Side-chain changes in a nanobody designed against a nucleoside 2-deoxyribosyltransferase

The target was a nucleoside 2-deoxyribosyltransferase from Atopobiaceae, a member of an enzyme family that transfers deoxyribose between nucleobases. Its sequence was: MSETKPEDVFRGEQCFISGPVTGVENRNKPAFDAVKKWLLYEGAEVAYNPTEDINPDISWEEAMRTCIRVLAEYPFSVLVCLPGSLESSGSTLEQSIAEALDMKIVYLDQSAVDKLKAEVGV

The binding site was largely helical. It comprised Trp60, Leu86, Glu87, Ser89, Thr92, Leu93, Gln95, Ser96, Glu99 and Ala100 in helices, Ile105 and Tyr107 in strand structure, and Ser88, Asp102 and Asp109 in loops. All structures and binding outcomes described here were predicted by computation, and none was measured.

The binder was a 113-residue nanobody (VHH), numbered here sequentially and not by an antibody scheme. It started as: QVQLQESGGGLVQAGGSLRLSCAASGNTSSIYFTGWYRQAPGKEREFVAAIFRKGTIAYADSVKGRFTISRDNAKNTVYLQMNSLKPEDTAVYYCASNHHKYWGQGTQVTVSS

Structure prediction before any mutation:
Amino acid sequence: MSETKPEDVFRGEQCFISGPVTGVENRNKPAFDAVKKWLLYEGAEVAYNPTEDINPDISWEEAMRTCIRVLAEYPFSVLVCLPGSLESSGSTLEQSIAEALDMKIVYLDQSAVDKLKAEVGV
Amino acid sequence: QVQLQESGGGLVQAGGSLRLSCAASGNTSSIYFTGWYRQAPGKEREFVAAIFRKGTIAYADSVKGRFTISRDNAKNTVYLQMNSLKPEDTAVYYCASNHHKYWGQGTQVTVSS
Repeated sequence: MSETKPEDVFRGEQCFISGPVTGVENRNKPAFDAVKKWLLYEGAEVAYNPTEDINPDISWEEAMRTCIRVLAEYPFSVLVCLPGSLESSGSTLEQSIAEALDMKIVYLDQSAVDKLKAEVGV
Repeated sequence: QVQLQESGGGLVQAGGSLRLSCAASGNTSSIYFTGWYRQAPGKEREFVAAIFRKGTIAYADSVKGRFTISRDNAKNTVYLQMNSLKPEDTAVYYCASNHHKYWGQGTQVTVSS
């Protein structure tokens, strides 16, 4: 294996996980959970999973206010985008904020996320 | 408020090219995202390409290398240059802005083989 494996991209980084929630089975939580676990295993200093903070009964606007607050208050360096993030209104807004804050934006492949979900039994 | 108008669609042979335009009017200084999406009959609308305020660009894997998104700020217009068109690219193409708050009415692209 190369010394510069993909996992070195996240070592020491503060990661915010972004992706579709509304309209996805189980609020896409298995994907968010699997990616968080993987990022921490790869050495990320922080891996924020918004599905852990968001009550499923709140409006899109209140959920979005929570995500914006967290994005602004903590010095995230990487936005990690799940598959479907460019079809998601919330995620495209988070991507726009990430760009404005000079964060790195990384898009994960569906096949990569499916593999991670299988590995953690989700 | 922002209004979006697509143009440039039409019928083209496989292997051909088209350039789509998404012209914006109204409060255009508020635009921080413009994306192209497409919907073929019987399918869900899917992402094609996007450009963000500071020039960050994203493409769907199925169009990478064939399509190019660009922006002319003086004209408030975002373009989608589509080369090496395939029958699978046949769809109504929509532009959308700002977390999908604003949508154009769509322009038909038909690629014959």

In the starting model, the binder's CDR1 placed Tyr32 against target Leu93 and Ser96, and Phe33 against Thr92. CDR2 gathered around target Glu99, which received hydrogen bonds from the backbone of binder residues 53 to 56. In CDR3, His99 and His100 lay over target Ser89 and its neighbours. The framework also took part, with Tyr37 hydrogen bonded to the backbone of target Leu86 and Phe47 resting on Leu86 and Glu87. Each step was made from, and compared with, the best design up to that point, called the parent sequence.

Step 1 introduced F52S in CDR2, and computed binding went down sharply. In the parent sequence, the ring of Phe52 lay against target Gln95, Ser96 and Glu99. With serine there, the binder could not be placed reliably on the target. Even polar residues offer carbon surface for a ring to cover, and serine was probably too small to cover it. The change was dropped.

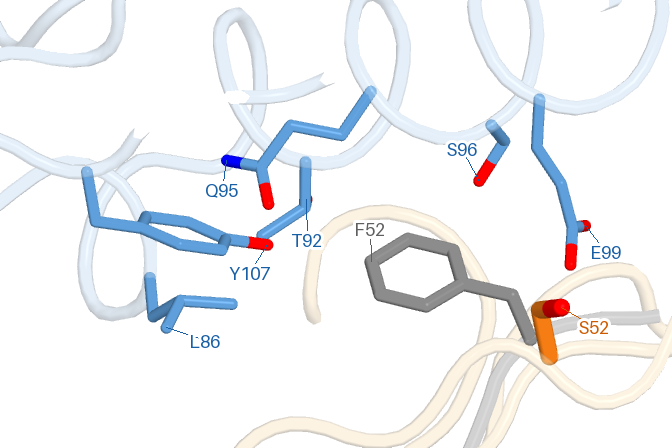
The F52S variant laid onto the parent pose near target Gln95, Ser96 and Glu99, with the old side chain in gray, the new one in orange and target residues in blue. Throughout, dashed lines are the polar contacts of just the one model drawn; some don't hold up in repeat predictions, and the text doesn't count them.

G55Q, in step 2, left the modelled interaction about as strong as before. Binder residue 55 bonded to target Glu99 through its backbone, whether it was glycine or glutamine, and the added side chain found no partner. Elsewhere, binder His100 gained a hydrogen bond to the backbone of target Leu86, to no evident benefit. Gly55 was retained.

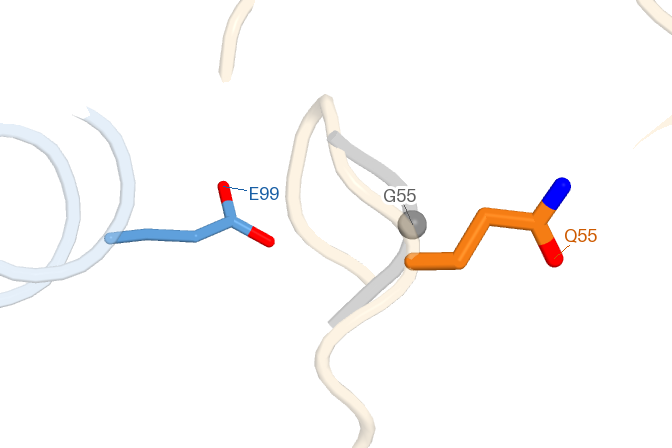
G55Q beside target Glu99.

With H100G in step 3, the modelled interaction became much weaker. His100 of CDR3 had rested on target Glu87 and Ser88 and hydrogen bonded to Ser89, whereas glycine made no lasting contact. The adjacent binder His99 lost its backbone bond to Ser89 and gained packing and hydrogen bonds at target Thr92. These new contacts apparently did not make up for the missing side chain, and glycine may also have loosened the loop. The parent sequence stood.

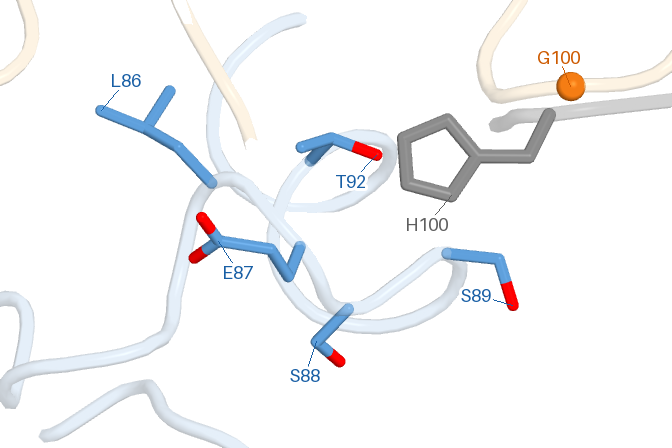
H100G with target Glu87, Ser88, Ser89 and Thr92.

Step 4 made the change A58G, which brought a large fall in computed binding. The methyl group of Ala58, at the end of CDR2, had touched target Tyr107, and without it the prediction gave no dependable binding arrangement. Loss of this small nonpolar contact, greater backbone freedom, or both could have been responsible. Alanine was kept.

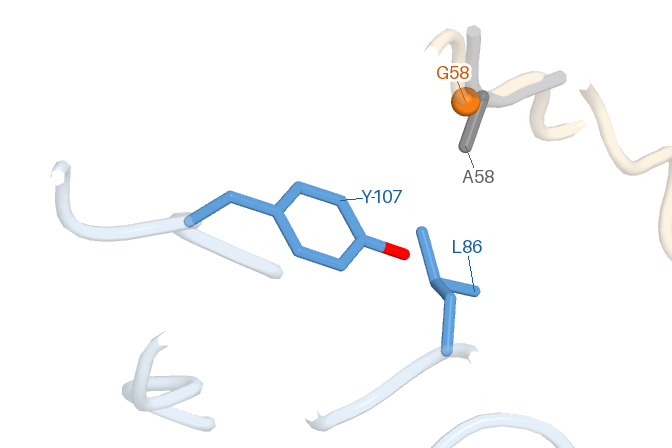
A58G near target Leu86 and Tyr107.

Step 5 introduced H99Y in CDR3, and computed binding went up. Like the histidine it replaced, Tyr99 lay against target Trp60, Ser89 and Leu93 and made a backbone hydrogen bond to Ser89. Because the partners were the same, the contacts alone did not explain the gain, although the larger ring may have covered the nonpolar surfaces of Trp60 and Leu93 more fully. This variant became the parent sequence.

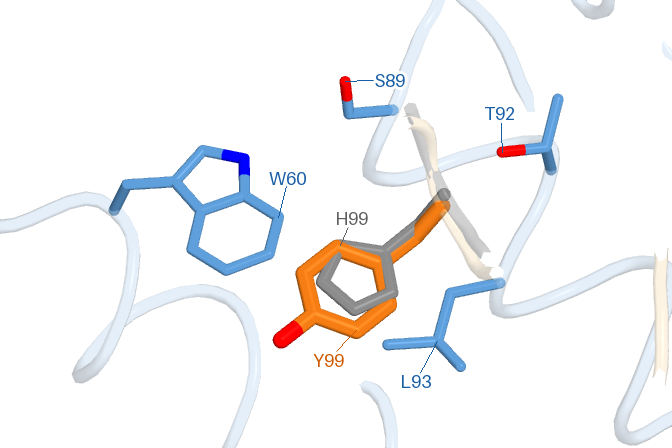
H99Y with target Trp60, Ser89, Thr92 and Leu93.

H100L followed in step 6, and the modelled interaction got stronger. Leucine gave up the histidine's hydrogen bond to target Ser89, but kept the packing against Glu87 and Ser88 and extended it to Ser89 and Thr92. Binder Tyr37 also came into contact with target Glu87, while binder Tyr99 lost its backbone bond to Ser89. A gain despite these lost bonds suggested that close fit mattered more here than polar pairing. Leu100 was carried forward with Tyr99.

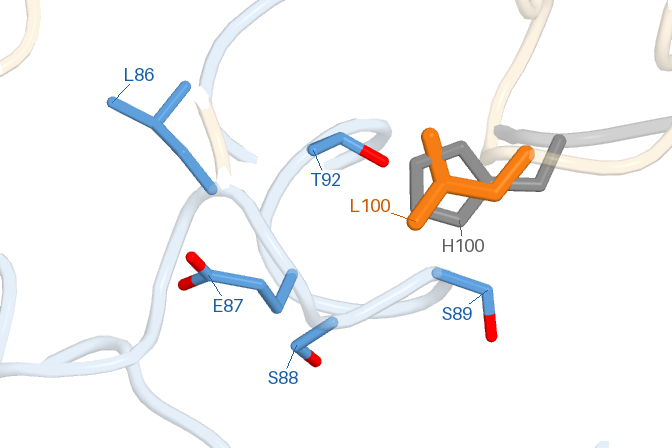
H100L alongside target Glu87, Ser88, Ser89 and Thr92.

Step 7 combined two changes, F52K/Y99K, and computed binding dropped steeply. Binder Phe52 had covered target Gln95, Ser96 and Glu99, and binder Tyr99 had covered Trp60, Ser89 and Leu93. The double variant yielded no trustworthy model of the complex. Lysine might seem suited to an acidic site, but its flexible, charged chain is a poor substitute for a flat ring. The loss could not be divided between the two changes, and neither was kept.

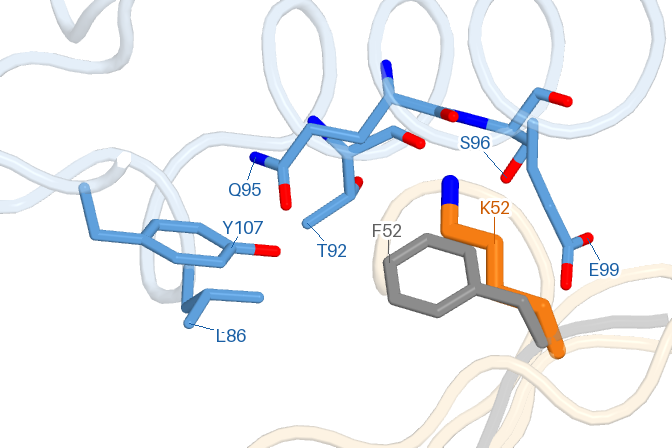
F52K, with the variant superimposed on the parent pose, near target Gln95, Ser96, Glu99 and Tyr107.

In step 8, L100P made the modelled interaction far weaker. Where leucine had spanned target Glu87, Ser88, Ser89 and Thr92, proline reached only Ser89. Binder Tyr99 left target Trp60 and Leu93 for Glu87 and Ser88, and binder Tyr37 lost its contact with Glu87. Proline restricts the backbone, so it probably reshaped CDR3 and drew the neighbouring ring off its nonpolar patch. Leu100 stayed.

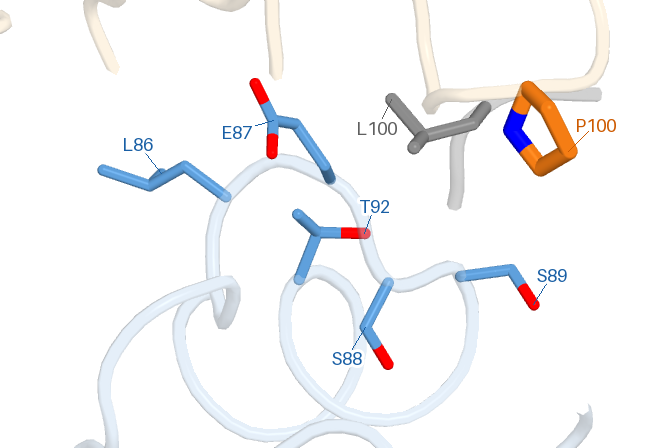
L100P with target Leu86, Glu87, Ser88, Ser89 and Thr92.

Y99N was the change in step 9, and computed binding went down. Asparagine still touched target Ser89 and Leu93 but no longer reached Trp60. Both histidine and tyrosine had made that contact, which suggested that a ring at binder position 99 was useful for bridging to the tryptophan. The parent sequence kept its tyrosine.

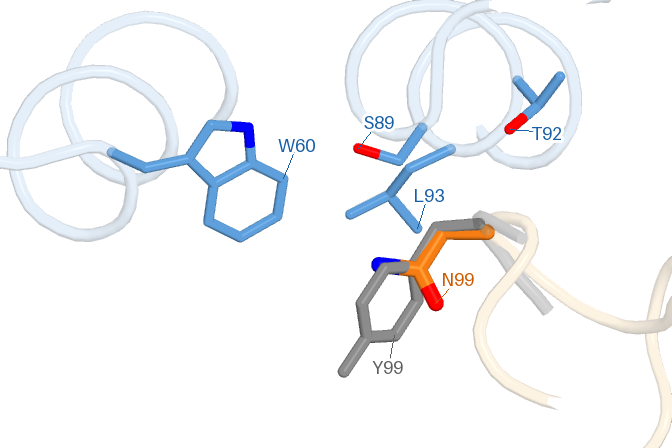
Y99N near target Trp60, Ser89 and Leu93.

Step 10 reversed a charge in CDR2 with K54E, and the modelled interaction weakened greatly. Lys54 had formed a salt bridge with target Asp102, besides lying against Glu99 and bonding to it through the backbone. The glutamate variant had no well-defined position on the target. A likely reason was that attraction had turned into repulsion next to these acidic residues. The change was discarded.

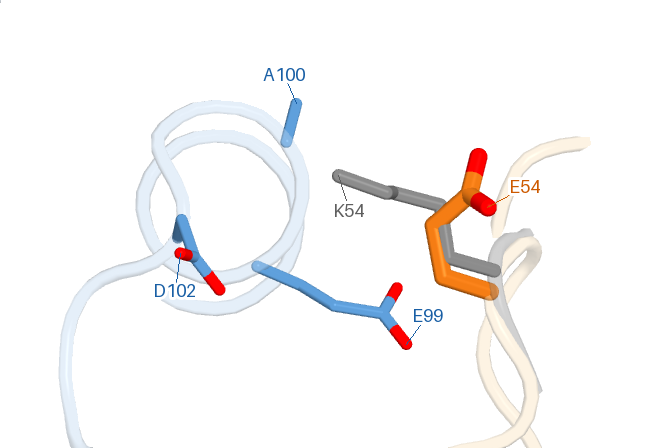
K54E with target Glu99, Ala100 and Asp102.

After R53F in step 11, computed binding was essentially unchanged. Arg53 had engaged target Glu99 only through its backbone, and phenylalanine did the same. Binder Tyr99 regained its backbone bond to target Ser89. The side chain at position 53 thus seemed to contribute little, even though it carried a positive charge in the parent sequence. Arginine remained in place.

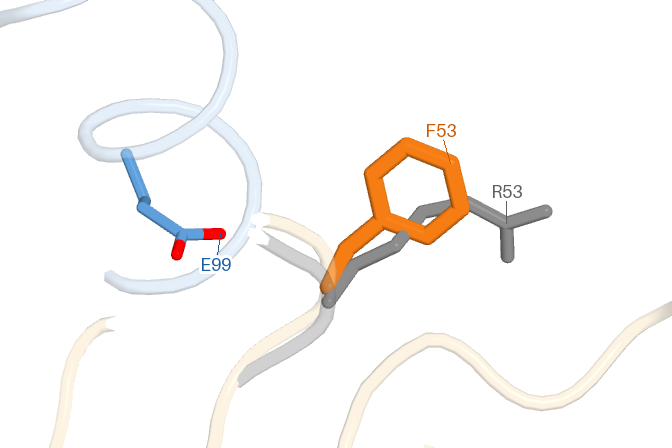
R53F beside target Glu99.

Step 12 applied F52S again, now in the presence of Tyr99 and Leu100, and computed binding fell a long way. As in step 1, removing the ring that lay on target Gln95, Ser96 and Glu99 left the placement of the binder uncertain. The improved CDR3 evidently could not compensate for this loss in CDR2, and the variant was set aside.

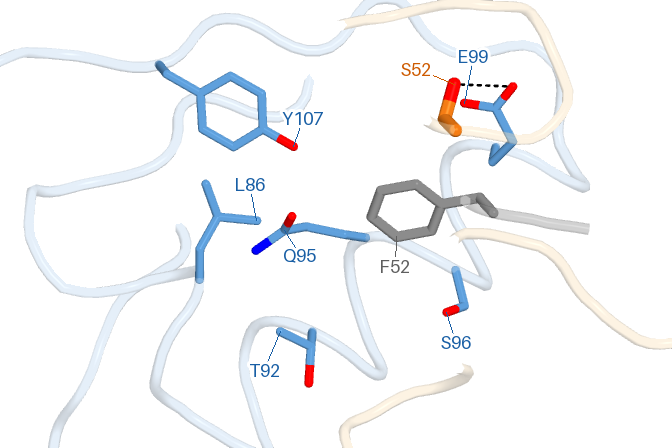
F52S among target Thr92, Gln95, Ser96, Glu99 and Tyr107.

F52E, in step 13, gave a much weaker modelled interaction. No reliable complex was obtained, so the new contacts could not be read. Glutamate removed the aromatic surface facing target Gln95 and Ser96, and would presumably have put a negative charge close to target Glu99 as well. Phe52 was retained.

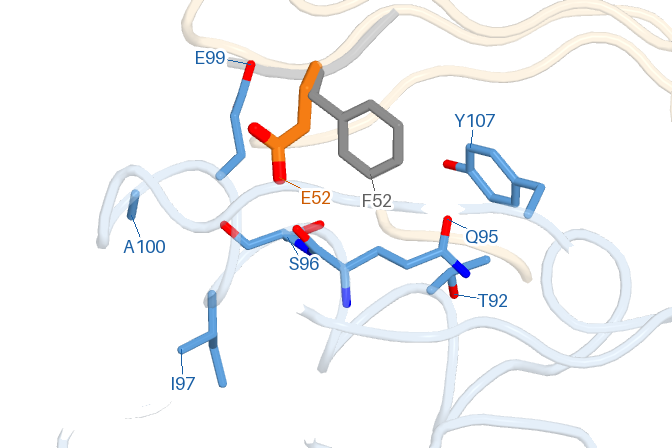
The F52E variant overlaid on the parent pose, with target Gln95, Ser96, Glu99 and Ala100.

Step 14 introduced G55V, and the modelled interaction got weaker. Valine preserved the backbone bond to target Glu99. Binder Lys54 gained a hydrogen bond to the backbone of that glutamate, and binder Tyr99 recovered its bond to target Ser89, but Phe52 lost its packing against Glu99. Since glutamine had been tolerated at position 55, glycine itself was not required. More plausibly, the branching of valine close to the backbone disturbed the CDR2 turn. The change was not adopted.

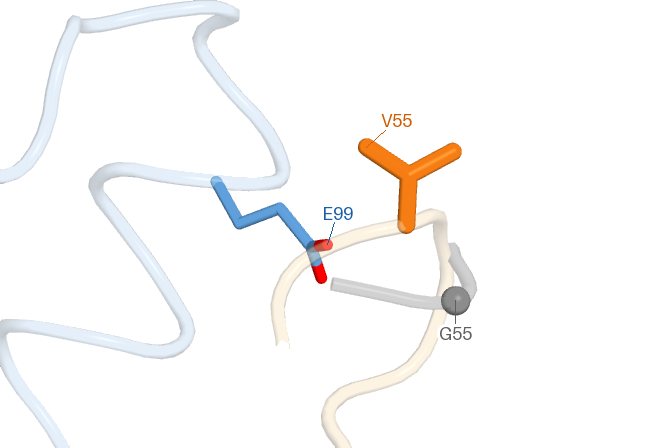
G55V next to target Glu99.

With F52N in step 15, computed binding went down markedly. The prediction again failed to settle on a bound arrangement once the ring against target Gln95, Ser96 and Glu99 was gone. Asparagine is neutral and larger than serine, so neither charge nor very small size accounted for all the results at this position. What the variants shared was the loss of a large hydrophobic ring. The parent sequence was left as it was.

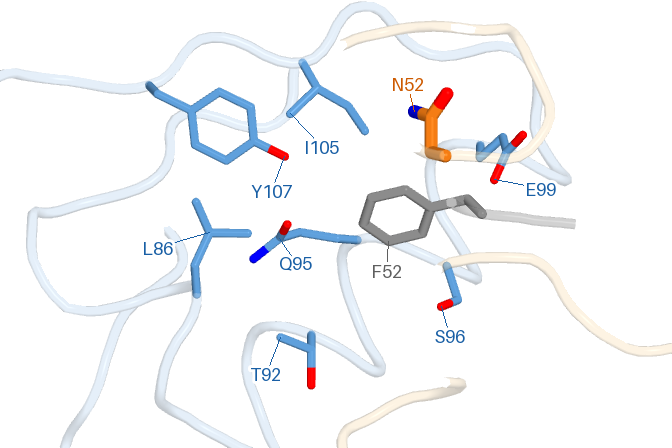
F52N with target Gln95, Ser96, Glu99, Ile105 and Tyr107.

Step 16 paired changes in CDR1 and CDR2, Y32F/T56H, and computed binding went up. Phe32 lay against target Leu93 and Ser96 just as tyrosine had, so those contacts did not need the hydroxyl. His56 lost the threonine's side-chain hydrogen bond to target Glu99 but kept the backbone bond and the packing there. It also reached target Ile105 and Tyr107, forming a hydrogen bond with the latter, while binder Tyr37 lost its contact with target Glu87. The wider reach of His56 and the more nonpolar ring of Phe32 could each have helped, but neither change was tested alone. Both were kept.

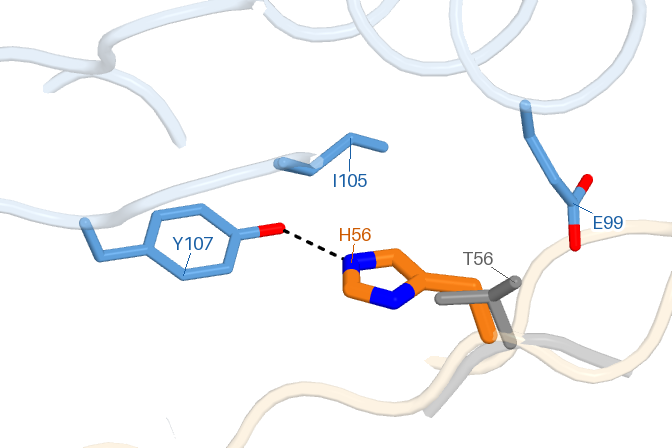
T56H with target Glu99, Ile105 and Tyr107.

The best design overall carried Y32F/T56H/H99Y/H100L, and its modelled interaction was far stronger than that of the starting nanobody. Its sequence was: QVQLQESGGGLVQAGGSLRLSCAASGNTSSIFFTGWYRQAPGKEREFVAAIFRKGHIAYADSVKGRFTISRDNAKNTVYLQMNSLKPEDTAVYYCASNYLKYWGQGTQVTVSS

Its interface was predicted with confidence. In this model, binder Leu100 touched target Glu87, Ser88 and Ser89, without the Thr92 contact seen earlier. Framework Asp61 of the binder lay close to target Asp109, a pairing of like charges whose effect was not tested.

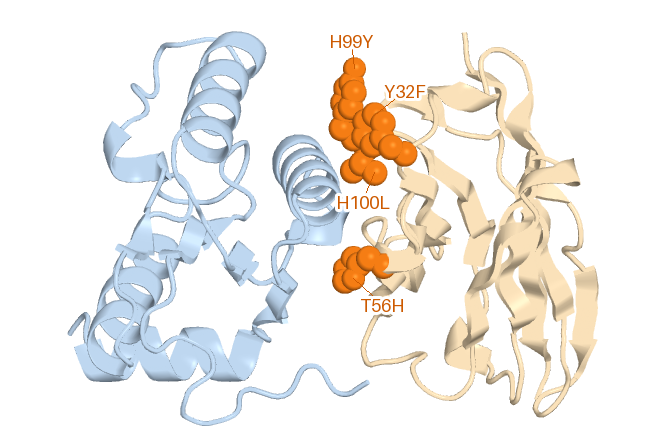
The whole final complex, with the target in pale blue, the binder in pale orange and the side chains that differ from the start as orange spheres.

Taken together, the predictions favored a binder that covered the helical site with aromatic and nonpolar side chains while holding target Glu99 with the backbone of CDR2. In that loop they favored phenylalanine at position 52 against Gln95, Ser96 and Glu99, lysine at 54 opposite Asp102, and alanine over glycine at 58 against Tyr107. In CDR3 they favored tyrosine at 99, reaching Trp60 and Leu93, and leucine at 100, lying along Glu87 to Ser89. Phenylalanine at 32 and histidine at 56 were supported only as a pair, and the contacts of binder Phe33, Tyr37 and Phe47 were never probed by changing those residues. Position 53 tolerated phenylalanine and position 55 glutamine, with no computed gain. The predictions argued against polar or charged replacements for Phe52, an acidic residue at 54, valine at 55, a short polar side chain at 99, and glycine or proline at 100.